# Fitting a helical minibinder to an HDOD domain

A surface that mixes grease with charge poses a double problem: a binder has to cover the nonpolar side chains without stranding the polar ones beside them. Here that surface was a largely helical site on an HDOD domain-containing protein from Alteromonadaceae, where leucines and phenylalanines lie among lysines and glutamates. Every structure and binding effect below was computed, and none was measured.

Target sequence: MISEQQIAEYASHSFTLPDTCNKLRSMLDDDNTDMDDIARVIALDPALSSKLLKLANSSLFRFPSAVSSISKALNIIGGEAMYNLALVETANSAFKHFASPGIDLVRFWKQSVYCALIAKHLGKHCRIRGSEYLFTIGLLHQLAEVVVAKMDPEVAQQCQNLEEEQKPWERQKEMLGATYAECSAAILRHWQLPEQFCYVLSNNHNFAKALDNKEVAILYLSARLALPMADPSFSQKMGMNEDLMNTLALESYDITNITRLVTMEASQLLAIMNPENFQPTEE

Starting binder: DDDDDDVDLFFNFLLLYFLLSEFFDKNGSFDEDEIRDILRKFFGGDDGDNERFDRFLSILISLFKFRR

A model of the two together, with the target as the first chain:
Amino acid sequence: MISEQQIAEYASHSFTLPDTCNKLRSMLDDDNTDMDDIARVIALDPALSSKLLKLANSSLFRFPSAVSSISKALNIIGGEAMYNLALVETANSAFKHFASPGIDLVRFWKQSVYCALIAKHLGKHCRIRGSEYLFTIGLLHQLAEVVVAKMDPEVAQQCQNLEEEQKPWERQKEMLGATYAECSAAILRHWQLPEQFCYVLSNNHNFAKALDNKEVAILYLSARLALPMADPSFSQKMGMNEDLMNTLALESYDITNITRLVTMEASQLLAIMNPENFQPTEE
Amino acid sequence: DDDDDDVDLFFNFLLLYFLLSEFFDKNGSFDEDEIRDILRKFFGGDDGDNERFDRFLSILISLFKFRR
């Protein structure tokens, strides 16, 4: 039986975060860092620097001459937005690295995207600092699922074999001694992401912590709304709890509005992929 | 292979939407010609798939209309 620690060690040995992610976070947390220091770090990452310059030289920013420096582009975009961009790039690379035929990747992509979008909208509704941050941990909240599927396809398959009324994370706990959220947080911790990211994710199935911390509450609810949107066999009411809703100052109408908005956003964004990729692999 | 290309395309568009959303939140509205220009720069000019470009443009315009 594989453990949470073995999963995290496997992931961290087979996939390494770009130095850019770690350096950006360290520099943004240091009050003495200026934008020129951050720009030097970005310049060492050709993919990020290219994307940043393409955006900054577009007619959207209306500069009279082409922006040639990363420092100028960074002042337009902002350091926190740049860090989250680097993390989304990293998520793409990690998902590709761990992709395998042992899991329904279409359902996985939908679930990840729905959770990210719901978490972002809930963070803005609740006025949580850094809504981009909640997007990122929502996108990564089931990272361990693809890691386990590549590492041990038979265990991944057993985690999908639910008993009547059984929640996926309950089955994961039986098979692994931990949920995929806890395993994903362990992976992120080995990748040295901020402790706050790891704390929120590791407590994704801890209702008591959700009542005590709004960021935990947001991810708790987002994951439970995202799951039935990606797999309709699950109840849409799974995350609906009066105490949790009161903690976030949410009404049922707010949930209806957010899920309607996210359904439209996600359908548009996912349609960029080949529509045939969204068909079930089995009937 | 083809699935990897689709995943890259998806994440590049997600990144563009994320960046434009940050700009919109800080600086205000877009017009269609501005969206068209950045989409062209971000995904290239002549890849031979005008249907894809038109689809992406329509998606972005719709998403930012909805955010008003």
């Amino acid at each position: 039986m594989i453990s949470e620690q073995q999963i995290a060690e496997y992931a961290s040995h087979s996939f390494t975060l770009p130095d850019t992610c770690n350096k950006l976070r360290s520099m943004l947390d240091d009050d003495n860092t200026d934008m020129d220091d951050i720009a030097r770090v970005i310049a060492l990452d050709p993919a990020l620097s290219s994307k940043l310059l393409k955006l900054a030289n577009s007619s959207l920013f209306r500069f009279p001459s082409a922006v040639s420096s990363i420092s100028k582009a960074l002042n337009i975009i902002g350091g926190e937005a740049m860090y989250n961009l680097a993390l989304v790039e990293t998520a793409n690379s990690a998902f590709k690295h761990f992709a395998s035929p042992g899991i329904d990747l279409v359902r996985f992509w939908k679930q990840s995207v729905y959770c990210a979008l719901i978490a972002k909208h809930l963070g803005k509704h609740c006025r949580i600092r850094g809504s981009e941050y909640l997007f990122t941990i929502g996108l990564l909240h089931q990272l361990a699922e693809v890691v386990v599927a590549k590492m041990d396809p038979e265990v991944a398959q057993q985690c999908q074999n639910l008993e009547e009324e059984q929640k996926p994370w309950e089955r994961q706990k039986e098979m692994l001694g931990a949920t995929y959220a806890e395993c994903s947080a362990a992976i992120l911790r080995h990748w040295q992401l901020p402790e706050q990211f790891c704390y929120v994710l590791s407590n994704n199935h801890n209702f008591a912590k959700a009542l005590d911390n709004k960021e935990v509450a947001i991810l708790y609810l987002s994951a439970r709304l995202a799951l039935p949107m990606a797999d309709p066999s699950f109840s849409q009411k799974m995350g609906m709890n009066e105490d949790l809703m009161n903690t976030l100052a949410l009404e049922s109408y707010d949930i209806t509005n957010i899920t309607r908005l996210v359904t439209m956003e996600a359908s548009q964004l996912l349609a960029i992929m080949n529509p045939e990729n969204f068909q079930p692999t089995e009937e | 292979d083809d699935d990897d290309d689709d995943v890259d395309l998806f994440f590049n568009f997600l990144l563009l939407y994320f960046l434009l959303s940050e700009f919109f939140d800080k600086n205000g509205s877009f017009d269609e010609d501005e969206i068209r220009d950045i989409l062209r720069k971000f995904f290239g000019g002549d890849d031979g798939d005008n249907e894809r470009f038109d689809r992406f443009l329509s998606i972005l315009i719709s998403l930012f209309k909805f955010r008003r």

This 68-residue binder, which had no reliable pose on the target, was the first incumbent. Each mutant was built on the incumbent, meaning the best design so far, and compared with it. Mutations always refer to the binder.

## 1. R55F

If R55F were made, binding would probably be untouched. It traded a positive charge on helix 3 for an aromatic ring, but neither version docked convincingly, so there were no contacts to compare. The incumbent stayed.

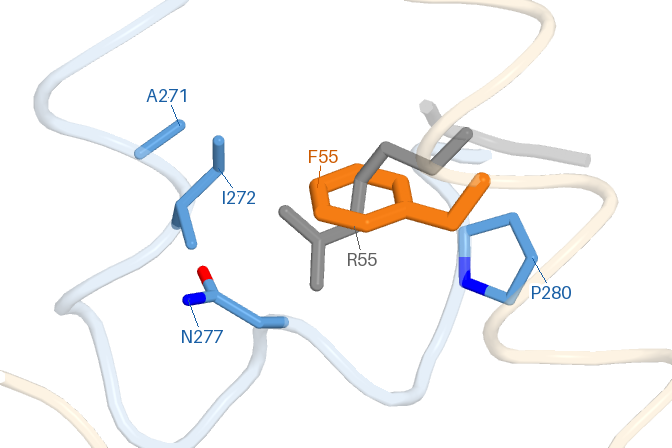
R55F near target A271, I272, N277 and P280, with the old side chain in gray, the new one in orange and target residues in blue. Throughout, dashed lines are the polar contacts of just the one model drawn; the description keeps to bonds found in a majority of the models.

## 2. F30Y

The F30Y mutant and the incumbent were predicted to bind about equally. Adding a hydroxyl to this loop residue left the binder's placement just as uncertain, and the mutation was dropped.

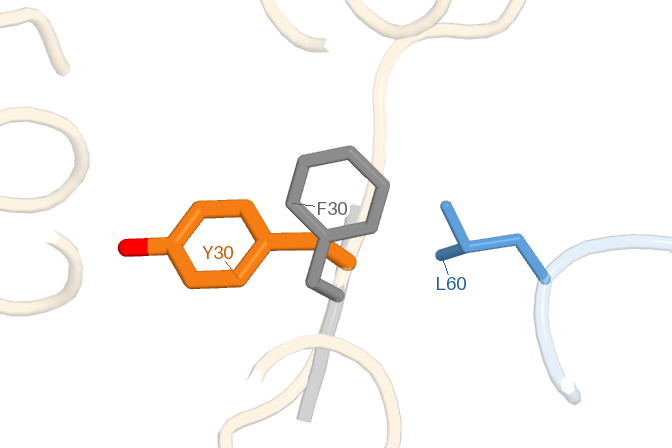
F30Y beside target L60.

## 3. F13A+D25F+L63Y

For F13A+D25F+L63Y, the computed call was worse. Helix 1 lost a ring at one position and gained one in place of an acid, while helix 3 acquired a tyrosine. With no trustworthy pose on either side, the loss had no structural explanation.

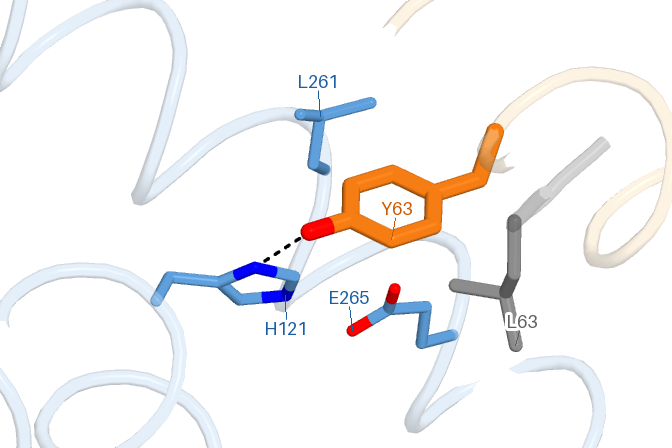
L63Y near target H121, L261 and E265, with the old binder laid onto the new pose.

## 4. E22S+D25E

With E22S+D25E, binding would probably be compromised. One helix 1 carboxylate was removed and another lengthened. Both designs still lacked a dependable pose, so I could not say which change mattered. Neither was kept.

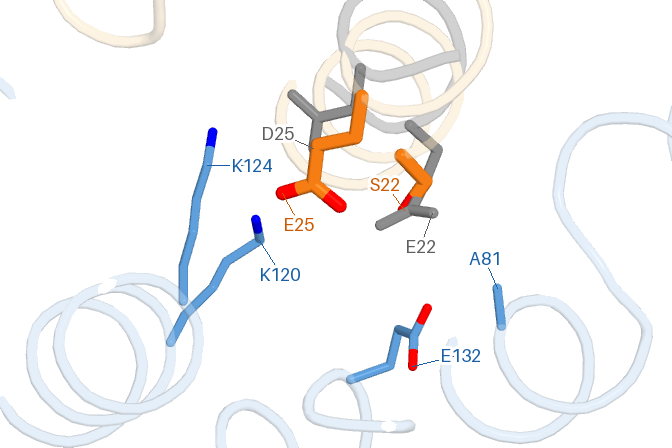
E22S and D25E near target A81, K120, K124 and E132.

## 5. E34Q+F56A+F66A

Against the incumbent, E34Q+F56A+F66A was predicted to bind about the same. It neutralized an acid on helix 2 and removed two rings from helix 3. A tie between poorly placed binders said little about those side chains, and the incumbent remained.

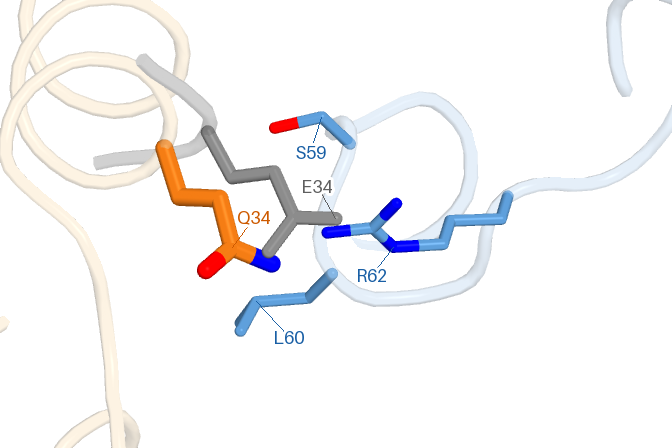
E34Q near target S59, L60 and R62.

## 6. K41H

For K41H, the prediction was no real difference. A shorter, mostly neutral imidazole replaced a lysine on helix 2, and the docking remained unresolved. The starting sequence stood.

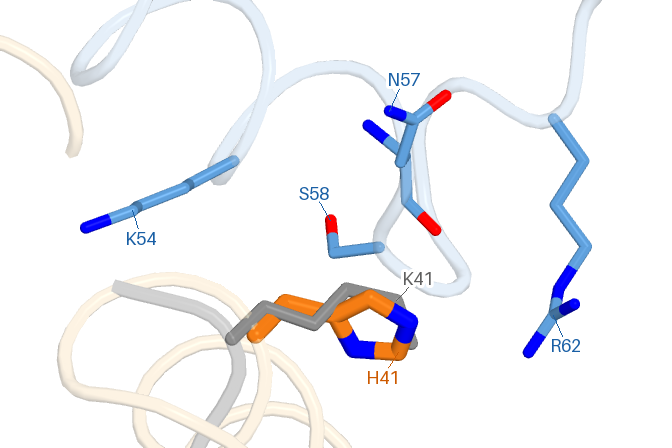
K41H near target K54, N57, S58 and R62.

## 7. V7L

If V7L were made, binding would probably improve. A credible pose now appeared, with the new leucine on helix 1 packed against target K96, W109, M273 and F278. Leucine reaches farther than valine and is more comfortable in a helix, and either property may have helped it settle against this largely nonpolar patch. This mutant became the incumbent.

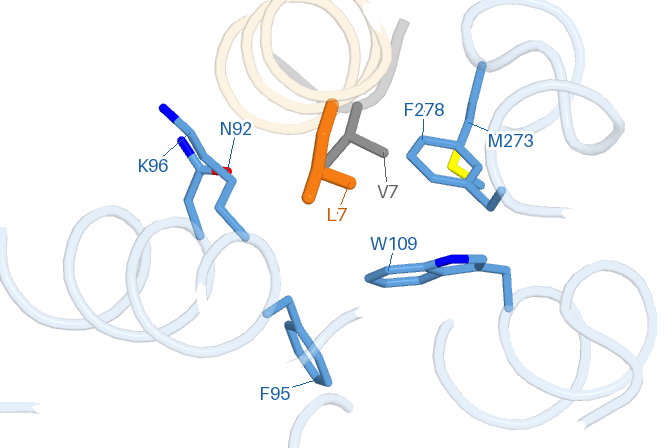
V7L among target N92, F95, K96, W109, M273 and F278.

## 8. F10L+D37F

The F10L+D37F mutant was predicted to bind far more weakly than the incumbent. Binder F10, on helix 1, had rested against target W109, V113, L269, L270 and M273. D37, on helix 2, had hydrogen-bonded to target S59, including its backbone. A phenyl ring cannot replace those bonds, but the pose was no longer reliable and this pair alone could not apportion blame. It was rejected.

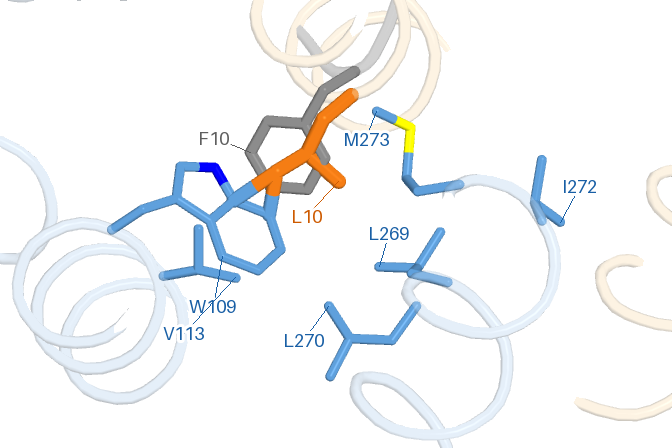
F10L near target W109, V113, L269, L270, I272 and M273.

## 9. F13Y+K41S

For F13Y+K41S, the computed verdict was worse. Binder F13 had packed against target L269 and I272, and K41 had lain along target N57 and S58. The mutant had no convincing pose and was discarded. A hydroxyl may have been unwelcome among those aliphatic groups, or serine too short to replace the lysine.

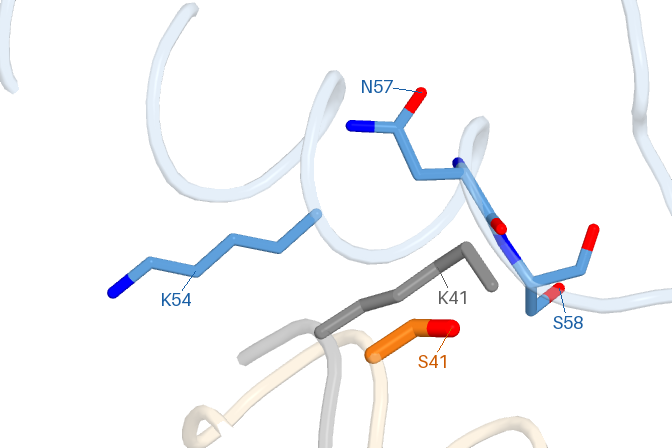
K41S near target K54, N57 and S58.

## 10. L14V+L63F

With L14V+L63F, binding would probably be severely compromised. Binder L14, on helix 1, had reached target F135 and L139, while L63, on helix 3, had leaned on target E265 and Q268. Valine may have left a gap, or phenylalanine crowded its neighbors. The defined pose was lost, and the incumbent held.

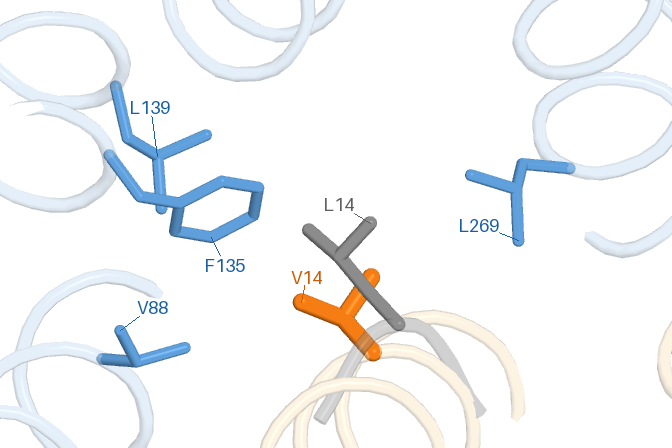
L14V near target V88, F135, L139 and L269.

## 11. L19E+K41G+F42A

Compared with the incumbent, L19E+K41G+F42A was predicted to bind much more weakly. Binder L19 and F42 had both covered target L55, with F42 also touching K54 and binder K41 lying on N57 and S58. The mutant put a charge at a nonpolar contact on helix 1, stripped two side chains from helix 2 and introduced a helix-destabilizing glycine. Any of these could explain why it no longer docked reliably. None was kept.

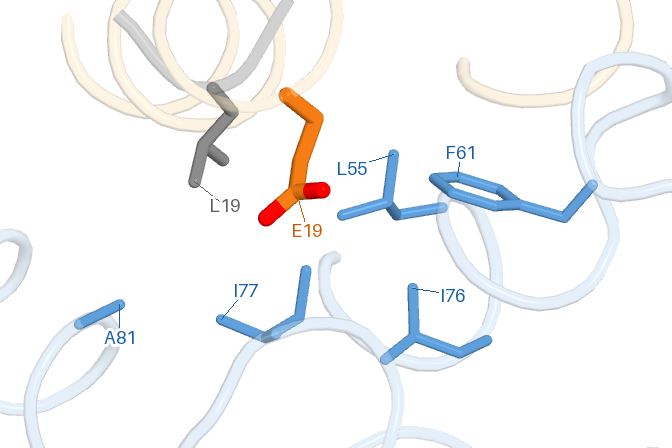
L19E near target L55, F61, I76, I77 and A81.

## 12. F23H+L63I

For F23H+L63I, the predicted call was better. Both positions kept their target partners: L60 for residue 23 on helix 1, and E265 and Q268 for residue 63. Elsewhere, binder S21 gained a hydrogen bond to target K120 and F66 met target E283, while binder I38 and F42 lost touch with target L55. This suggested a small reseating, although the local contacts did not explain the gain. Both mutations were carried forward.

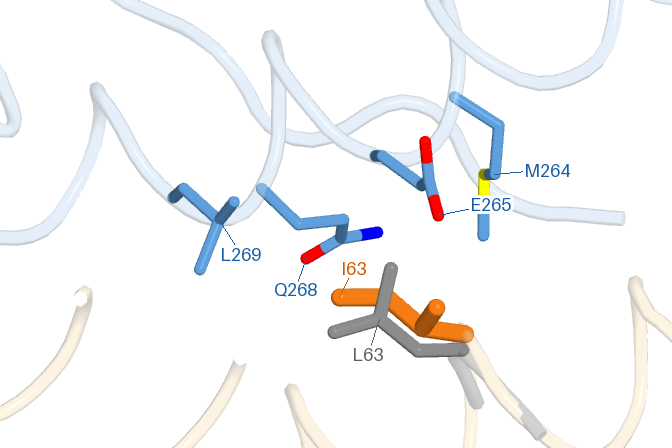
L63I near target M264, E265, Q268 and L269.

## 13. D6R+E34Q

If D6R+E34Q were made, binding would probably be improved. Binder D6, on helix 1, had only grazed target M273, whereas the longer arginine packed on P275. Residue 34 stayed against target S59 and L60, but exchanged a salt bridge with R62 for a hydrogen bond to the S59 backbone. Both changes also made an acidic binder less negative, and their contributions could not be separated. The pair joined the incumbent.

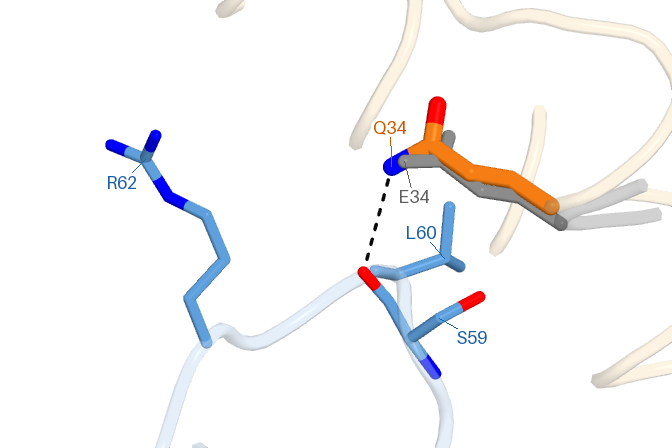
E34Q beside target S59, L60 and R62.

## 14. F10H+E22R

The F10H+E22R mutant was predicted to bind far more weakly than the incumbent, and its pose shifted. Residue 10 left target V113, L269 and L270, and the histidine hydrogen-bonded to E89 instead. Binder E22 had paired with target K120 while sitting close to the like charge of E132. The arginine bridged to E132 and bonded to the backbone of target I76 and I77.

Binder D8 and F11 found new partners, including target K51, but L7 came away from target K96 and W109. I suspected that a polar ring suited the greasy patch poorly, though the pairing left that unproven. The mutant was rejected.

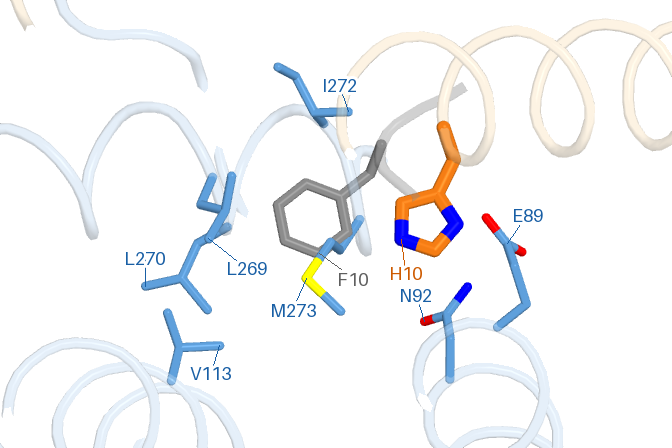
F10H near target E89, N92, V113, L269, L270, I272 and M273.

## 15. L15I+F66A

For L15I+F66A, the prediction was worse. On helix 1, isoleucine still touched target L85 and V88 but swapped K51 for E89. On helix 3, F66 had covered target R260, L261 and M264, whereas alanine only brushed M264. Binder I63 picked up M264, and R6 lost target P275. The missing ring was the more obvious suspect, but it was not tested alone. The incumbent stayed.

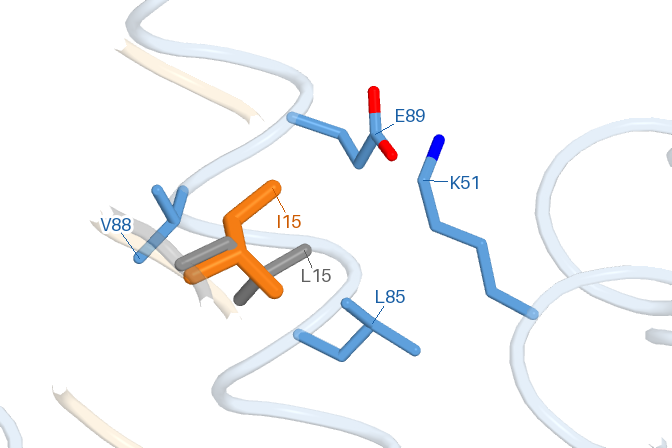
L15I near target K51, L85, V88 and E89.

## 16. F10L+F13L+E22R

With F10L+F13L+E22R, binding would probably be improved. Binder L10 kept target L270 and M273, giving up V113 and L269 for I272, while L13 retained both L269 and I272. R22 replaced the K120 salt bridge with one to target E132, turning a nearby repulsion into an attraction. Binder Y17 gained packing on target K120 and a hydrogen bond to H121. R6 moved from target P275 to M273, and L15 lost target K51 and V88.

All three mutations were kept, with the credit shared. Since F10L and E22R were acceptable here, D37F and F10H became the likelier culprits in mutants 8 and 14, although the backgrounds differed.

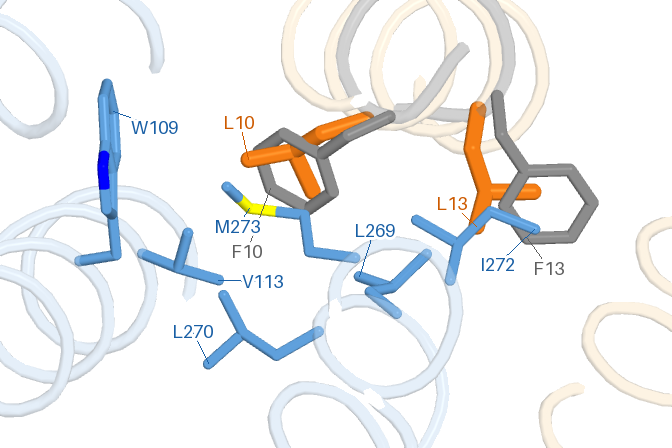
F10L and F13L near target W109, V113, L269, L270, I272 and M273.

## The resulting design

Mutant 16 was the best overall, with a confidently modelled interface and far better predicted binding than the start. It carried D6R+V7L+F10L+F13L+E22R+F23H+E34Q+L63I.

Final binder: DDDDDRLDLLFNLLLLYFLLSRHFDKNGSFDEDQIRDILRKFFGGDDGDNERFDRFLSILISIFKFRR

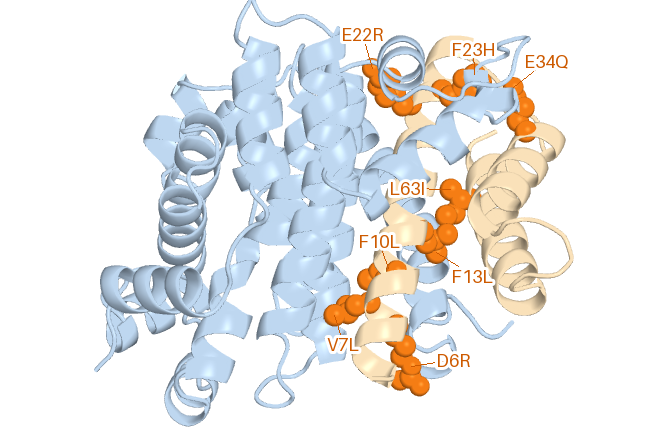
The final complex, with the target in pale blue, the binder in pale orange and side chains that differ from the start as orange spheres.

## What this target wants

The predictions favored a nonpolar face on helix 1. The clearest evidence was for leucine over valine at binder position 7, against target F95, K96, W109 and M273. Leucines at 10 and 13 served the patch from target L269 to M273, while F11, L14 and F18 covered target V88, W109, F135 and L139 between them.

Around that core, the models favored matched polar groups. Binder D8 paired with target K96, R22 with E132, D25 with K120 and K124, and R67 with E265, while Y17 hydrogen-bonded to H121 and E265. On helix 2, Q34 and D37 bonded to the backbone of target S59. On helix 3, I59, I63 and F66 laid nonpolar bulk along target L261 to I272.

The predictions argued against polar groups at binder positions 10, 13 and 19, against a ring in place of D37, and against trimming L14, K41, F42 or F66. Each of those warnings came from mutants with several changes, so they remain inferences about individual positions.